Sequence changes in a minibinder against DinB

The target was the damage-inducible protein DinB from Ignavibacteriales.

Target sequence: MKEHFINLFEYNDWANRKIFYVLRDAAQSPKKILDILSHIILSQETWLGRVKGDYTNSFWENVELSDLEKRSEINSKDWLLILSDLEEKDLDKKYTYHNTKGARFETSLKDIITHLINHSSYHRAQINLLLRQNNVEPAITDYIYYTRR

Starting binder: SKRPATPAEREAAIEGLLDLFEEHPDEGGQMFRVVAGDQVDPAAVDRADAATDPAEARRLWRQLLEQVKYDDLEFMLMPMQH

Co-folded model of the target and the binder:
Amino acid sequence: MKEHFINLFEYNDWANRKIFYVLRDAAQSPKKILDILSHIILSQETWLGRVKGDYTNSFWENVELSDLEKRSEINSKDWLLILSDLEEKDLDKKYTYHNTKGARFETSLKDIITHLINHSSYHRAQINLLLRQNNVEPAITDYIYYTRR
Amino acid sequence: SKRPATPAEREAAIEGLLDLFEEHPDEGGQMFRVVAGDQVDPAAVDRADAATDPAEARRLWRQLLEQVKYDDLEFMLMPMQH
Repeated sequence: MKEHFINLFEYNDWANRKIFYVLRDAAQSPKKILDILSHIILSQETWLGRVKGDYTNSFWENVELSDLEKRSEINSKDWLLILSDLEEKDLDKKYTYHNTKGARFETSLKDIITHLINHSSYHRAQINLLLRQNNVEPAITDYIYYTRR
Repeated sequence: SKRPATPAEREAAIEGLLDLFEEHPDEGGQMFRVVAGDQVDPAAVDRADAATDPAEARRLWRQLLEQVKYDDLEFMLMPMQH
């Protein structure tokens, strides 16, 4: 099972890189798109912090594209390092955290990773809709294309 | 071209977003700012986002969502309709 989650996170990194490439190639980086992309990366950072026991609940920031890309690369490497070092039973370990309203939750590592993959795919779909609305060719980020590369 | 939303469709979208914002506060307020923040008073968004009482938060978010174009309500719900 851990190899499956490693593969999904590698997919997620690949899909995020496709978005970064399209935005670098565009004549502009519309604010709404950049803010949603920033949310994807900051969410991945916050959830990593929740797993490490050191987090700030920062889900939305204005970040320059080049800085955001560097943070994305670092975050993906840190996540993949954690996944590579865990044992199969660690996927069921629950982590305690508080949300931005102070409510307390416990969530298993496998559910955290599944959430991040789904959350990023949800927001990448929003970004692709906005790209189309701005006359920029959307990034092709479907998982099936990742399997065919 | 899309036909105008009915009042019932608009109410259903608002109720869906209120549920989303209550269950996912890490998403709600800032997604609203990104998508629809320019359609409302920013101070009102700050008050809704800062509210700690769930009933008050829901009331404040409803007042804001009632000011938002239907297409943006639908956009924020996009994956939740699957």

All structures and binding effects reported here were predicted, and none were measured.

Candidate 1. V34W enlarged a valine in the binder's second helix. The template (the best design so far, here the starting binder) had no reliable placement on the target, so the valine's partners were unknown. Should the binder carry tryptophan here, its affinity was predicted to fall. The variant's placement was also uncertain, leaving the loss unexplained.

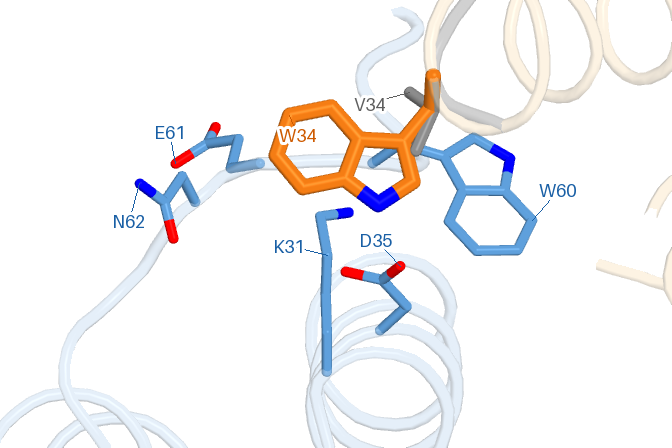
V34W near target K31, D35, W60 and E61, with the old side chain gray, the new one orange and target residues blue. These views use one predicted model apiece and draw its polar contacts as dashes; the text goes by what most predictions agree on, which may be fewer bonds.

Candidate 2. M31V put a shorter, branched side chain in the same helix, where the methionine had no assignable contacts. With M31V in place, the modelled binder appeared to underperform the template. Its position remained unresolved. Valine's shorter reach or lower helix propensity may have contributed.

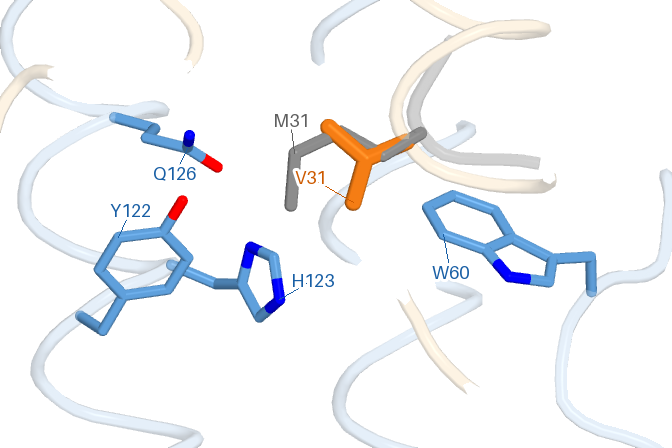
M31V near target W60, Y122, H123 and Q126.

Candidate 3. P79K replaced a proline of unknown contacts in the binder's fifth helix. The predicted complex seemed about as tightly bound as before. The lysine lay against target I36 and W60, presumably through its hydrocarbon stem, but this brought no evident benefit.

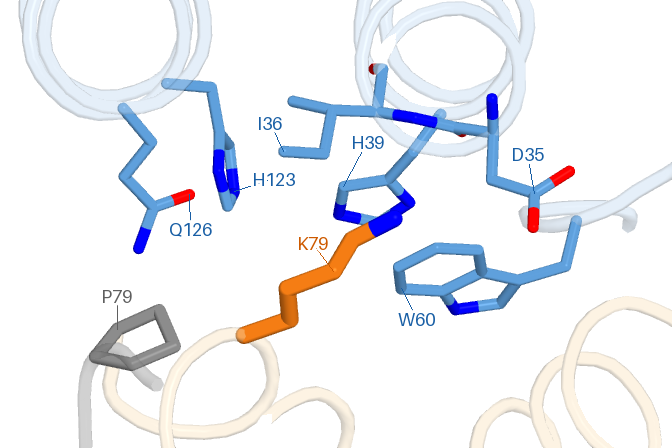
P79K near target I36, W60, H123 and Q126.

Candidate 4. V34D introduced a negative charge in place of the second-helix valine, whose partners were still undefined. The change decreased the binder's computed affinity, and no dependable pose emerged. Since tryptophan had also fared worse, the position may have preferred a compact nonpolar side chain.

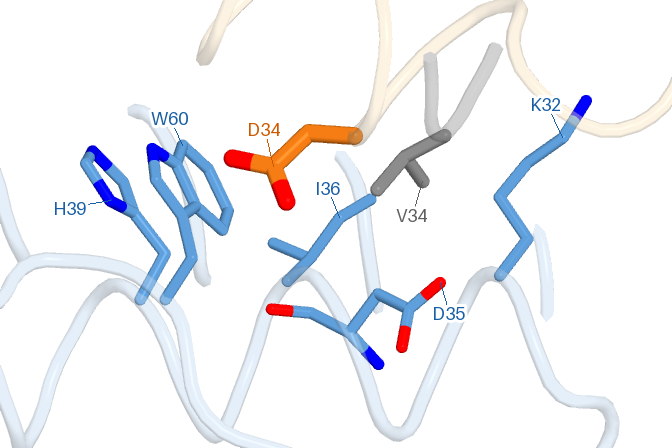
V34D near target K32, D35, I36 and W60.

Candidate 5. A51E placed an acid in a binder loop, at an alanine with no established contacts. Against the template, it was predicted to leave binding essentially unchanged. The model still could not position the binder with confidence.

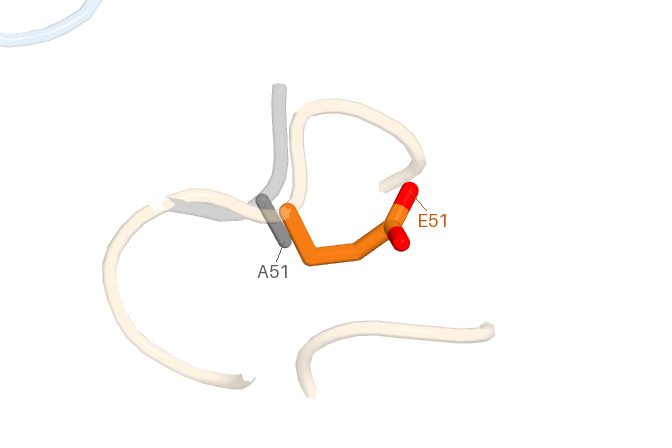
A51E, with no target residue close enough to draw.

Candidate 6. P79Y exchanged the fifth-helix proline, its contacts still unknown, for an aromatic residue. The variant showed no real gain or loss in predicted binding. The tyrosine rested on target I36, H123 and Q126. As with lysine, reaching the target was apparently not enough to improve the design.

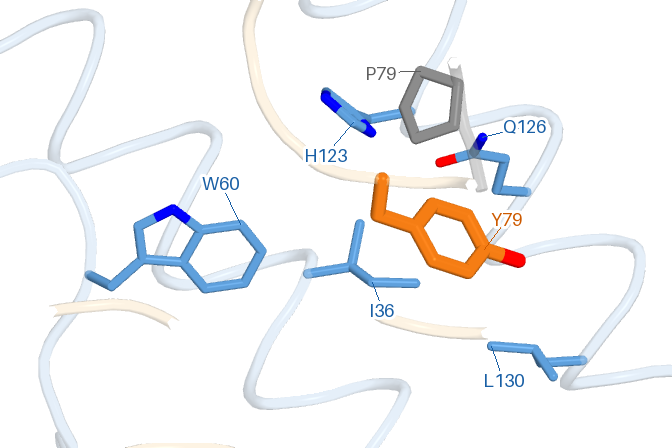
P79Y near target I36, W60, H123 and Q126.

Candidate 7. M78L swapped one nonpolar residue for another in the fifth helix, where the methionine's partners could not be identified. With leucine here, the binder's affinity was expected to hold steady. The pose stayed uncertain, although a neutral result was consistent with so conservative a change.

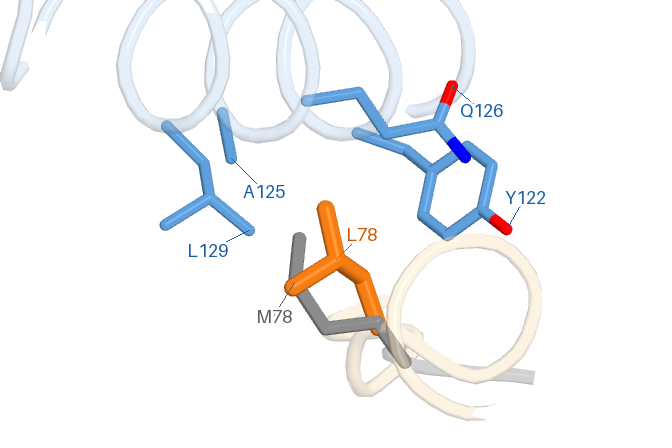
M78L near target Y122, A125, Q126 and L129.

Candidate 8. Q30M removed the amide of a second-helix glutamine with undetermined contacts, while keeping a similar length. With Q30M in place, the binder appeared to match the template in predicted affinity. Neither design had a settled pose, so the comparison said little about the amide's role in a defined interface.

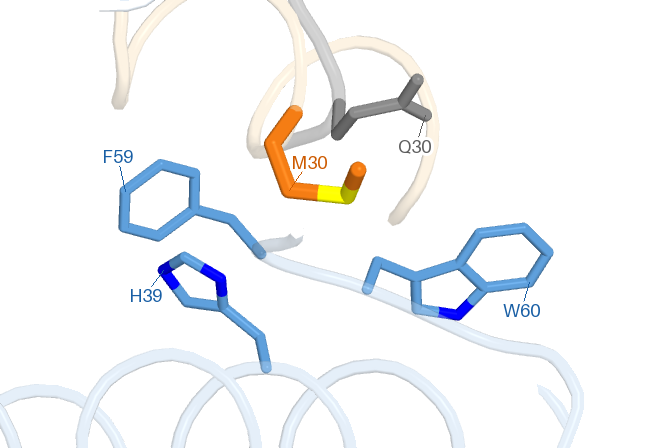
Q30M near target H39, F59 and W60.

Candidate 9. Q30R gave the same position, still without known partners, a longer and positively charged side chain. The modelled complex seemed more loosely bound. No trustworthy contacts were available, but the added length or charge might explain why arginine fared worse than methionine.

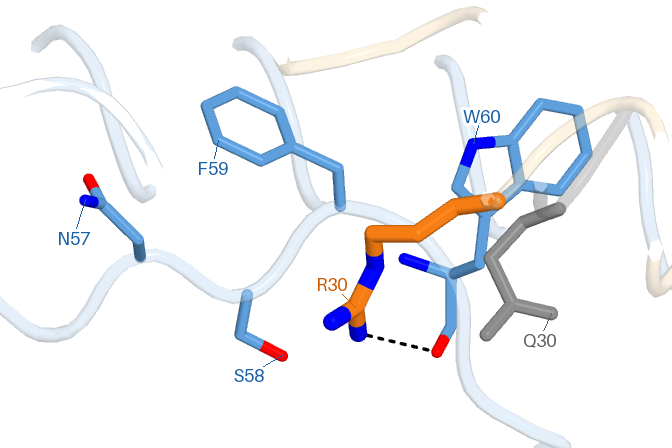
Q30R near target N57, S58, F59 and W60.

Candidate 10. M78A cut the fifth-helix methionine, whose contacts remained undefined, back to a methyl group. The change did not appreciably alter computed affinity, and the binder's placement stayed in doubt. Together with M78L, this suggested that the side chain mattered little in the starting design.

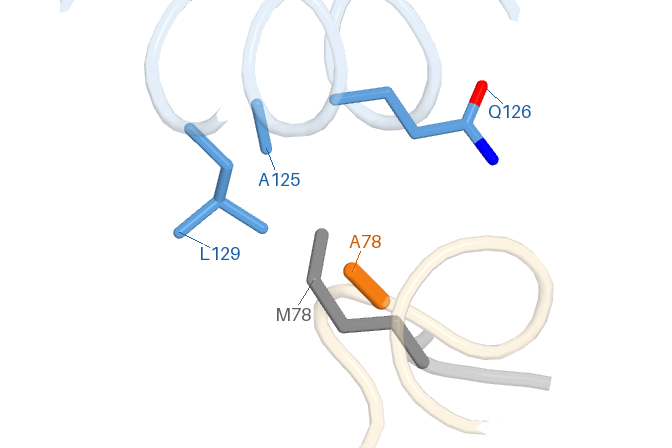
M78A near target A125, Q126 and L129.

Candidate 11. D46T replaced an aspartate of unknown contacts in the binder's third helix with a neutral, branched residue. Against the template, it was predicted to make a far better binder, and it became the new template. The binder now adopted a defined pose, yet T46 made no persistent contact with the target. The effect was therefore probably indirect, perhaps through the binder's fold or charge distribution.

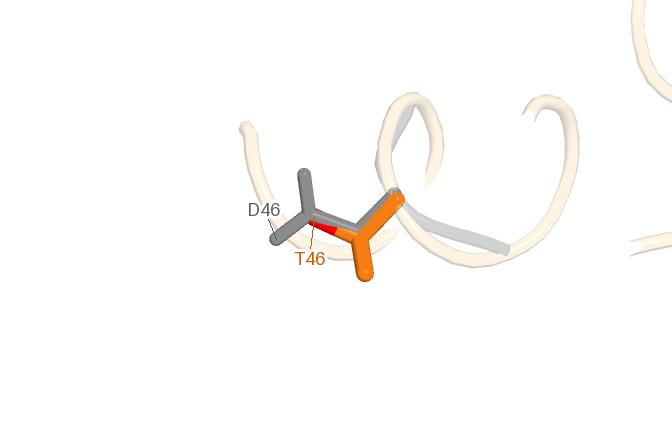
D46T, with no target residue close enough to draw.

Candidate 12. E11D shortened a first-helix glutamate that had no lasting contact with the target. The variant brought neither gain nor loss in predicted binding. The aspartate likewise stayed off the interface and kept the same charge, which probably explained the tolerance.

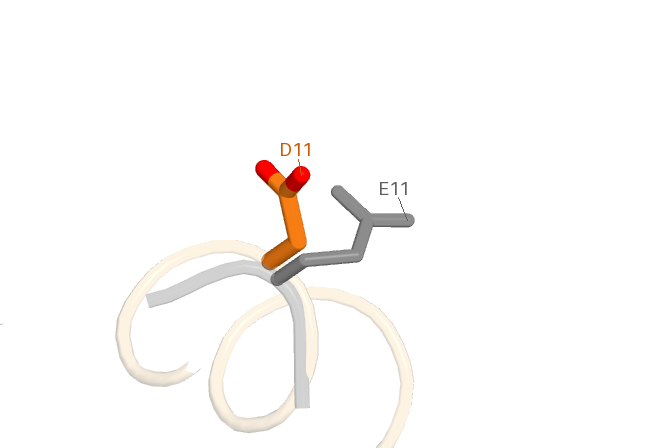
E11D, with no target residue close enough to draw.

Candidate 13. Q30I altered a glutamine that, in the current template, hydrogen-bonded to the backbone of target N57, F59 and W60 and also lay against W60. With isoleucine here, affinity was predicted to fall sharply, and the defined pose was lost. Isoleucine has no polar side-chain atoms, so it probably could not anchor the binder to this target loop. The neutral result for Q30M had come before such a pose was established.

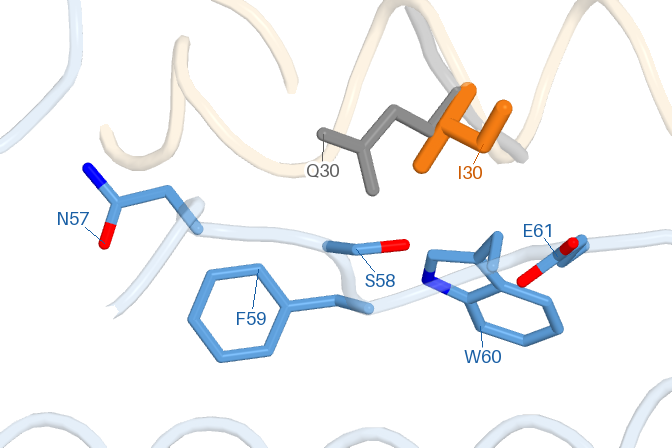
Q30I near target N57, F59 and W60, with the variant laid onto the earlier design's pose.

Candidate 14. D26Y changed a binder loop aspartate that sat against target N99 and T100 and hydrogen-bonded to both the backbone and side chain of T100. With D26Y in place, the modelled binder appeared to underperform the template. The tyrosine still touched T100 but lost the hydrogen bonds and the N99 contact, while binder M78 parted from target L130. A bulky ring was probably a poor substitute for a short hydrogen-bond acceptor here.

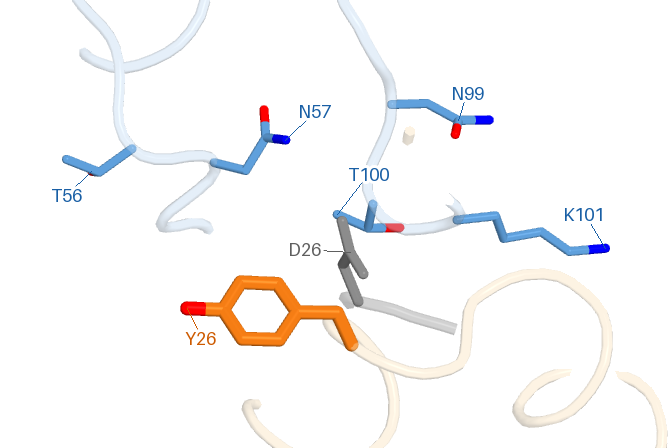
D26Y near target N99, T100 and K101.

Candidate 15. Q30E converted the amide that bonded to the backbone of target N57, F59 and W60 into a carboxylate of nearly identical shape. The predicted complex seemed much more loosely bound. E30 still lay against target W60, but the backbone bonds disappeared and the binder shifted. Binder E27 gained hydrogen bonds to target H119 and H123, and binder F75 reached target Q126. Meanwhile, binder D26, E27 and V34 lost contacts with target T100, F59 and K31, respectively. A carboxylate cannot donate hydrogen bonds to backbone carbonyls, so, as with isoleucine, the missing amide was the likely cause.

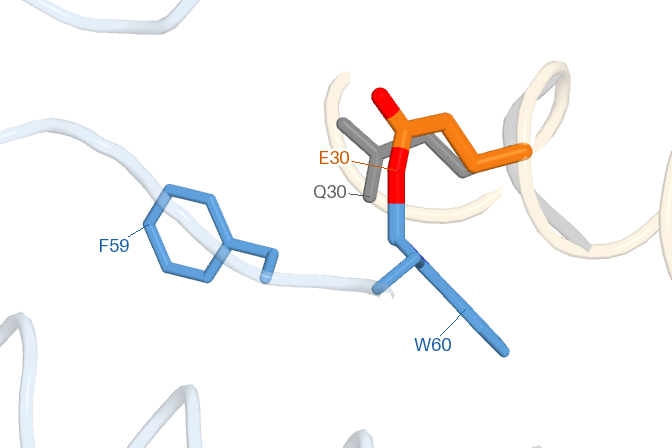
Q30E near target F59 and W60, with the old binder laid onto the new pose.

Candidate 16. P79D put an acid in place of the fifth-helix proline, which now rested on target W60. The change decreased the binder's computed affinity. The aspartate touched target W60 and H123 and hydrogen-bonded to Q126, but neighbouring binder M78 lost its packing against target Q126 and L130. The new bond may not have repaid the cost of placing a negative charge on a partly nonpolar surface.

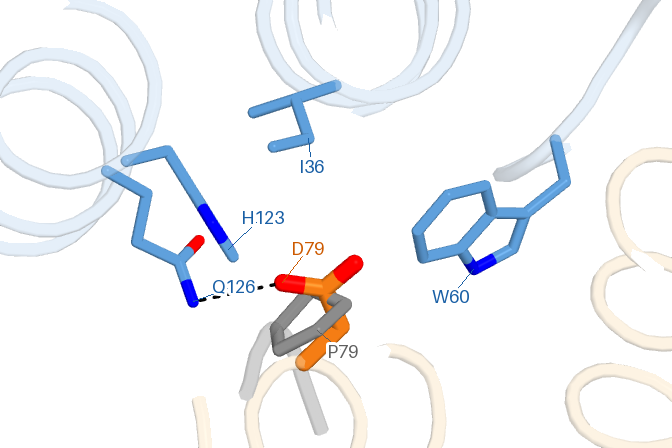
P79D near target I36, W60, H123 and Q126.

Candidate 17. P79V substituted a small, branched hydrocarbon for the same proline on target W60. Against the template, it was predicted to give a better binder, and it was carried forward alongside D46T. The valine kept the W60 contact and added target I36, although binder M78 lost touch with target L130. A compact nonpolar group probably fitted this patch well. Lysine and tyrosine had also reached I36 without benefit, but they were larger and had been tested before D46T.

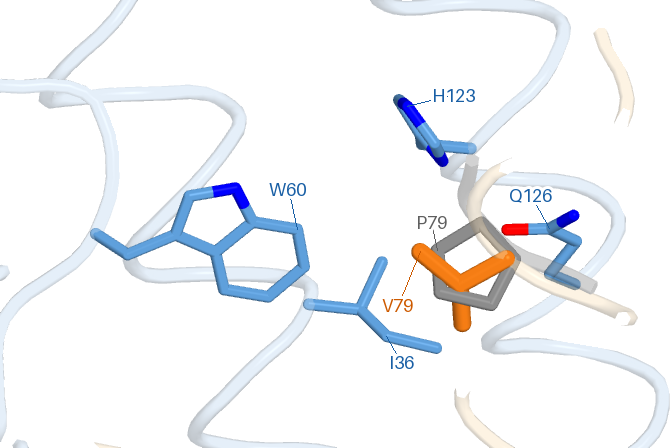
P79V near target I36, W60, H123 and Q126.

Candidate 18. G28A added a methyl group to a second-helix glycine that had no regular contact with the target. The variant was predicted to bind better and was kept as the template. A28 itself stayed off the interface, but binder E27 gained a hydrogen bond to target W60, and binder D49 formed a salt bridge with target K101. Binder D26 gave up its salt bridge with target R50, its packing on F59 and its bond to the T100 backbone. Alanine favours helices more than glycine does and may have steadied the segment carrying binder E27 and Q30.

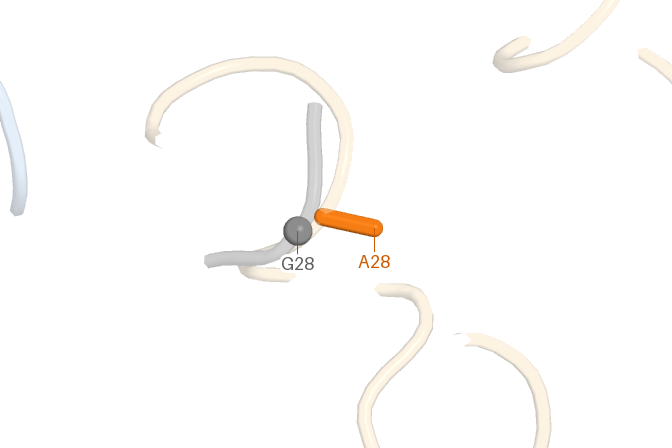
G28A, with no target residue close enough to draw.

Candidate 19. F75D replaced a fifth-helix phenylalanine that lay across target K32 and I36. With aspartate here, affinity was predicted to fall steeply. D75 stayed against target K32 and formed a salt bridge with it, but no longer reached I36. Binder D72 lost its own bridge to that lysine, while binder M78 regained target L130. The change apparently sacrificed nonpolar packing merely to move a salt bridge from one acid to another.

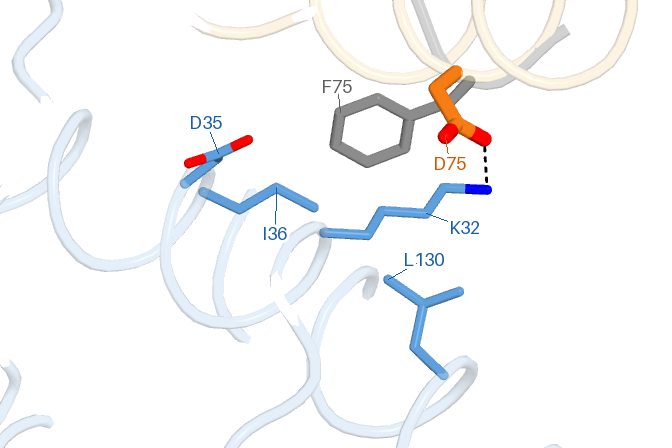
F75D near target K32, D35, I36 and L130.

The best design overall was candidate 18, carrying D46T+P79V+G28A. It was predicted to bind far better than the starting binder, with a confidently modelled interface.

Final binder: SKRPATPAEREAAIEGLLDLFEEHPDEAGQMFRVVAGDQVDPAAVTRADAATDPAEARRLWRQLLEQVKYDDLEFMLMVMQH

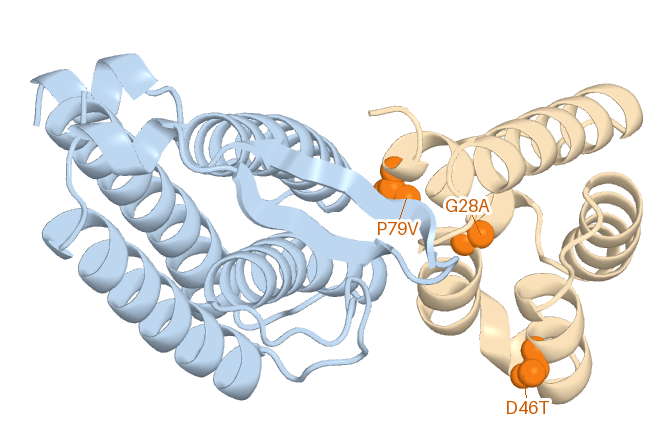
The final complex, with the target pale blue, the binder pale orange and the side chains that differ from the start as orange spheres.

The predictions favoured a binder organised around target W60 and its loop. Binder position 30 was best served by glutamine, whose amide bonded to the backbone of target N57, F59 and W60. Binder M31, V34 and V79 supplied nonpolar packing on that tryptophan, and E27 hydrogen-bonded to it. The adjoining surface favoured compact valine at binder position 79, against target I36, and phenylalanine at 75, across target K32 and I36.

Polar contacts surrounded this core. The models preferred aspartate to tyrosine at binder position 26, beside target N99 and T100, and paired binder D49 and D72 with target K101 and K32, respectively. Binder M78, Q81 and H82 met target Y122, H123 and Q126. These pairings of D49, D72, Q81 and H82 were not tested by substitution. Away from the interface, the predictions favoured threonine at binder position 46 and alanine at 28, probably for indirect reasons.

The predictions argued against losing the Q30 amide from the defined interface and against acids at binder positions 75 and 79, even when these made new polar contacts. With less structural support, they also disfavoured tryptophan or aspartate at 34, valine at 31 and arginine at 30.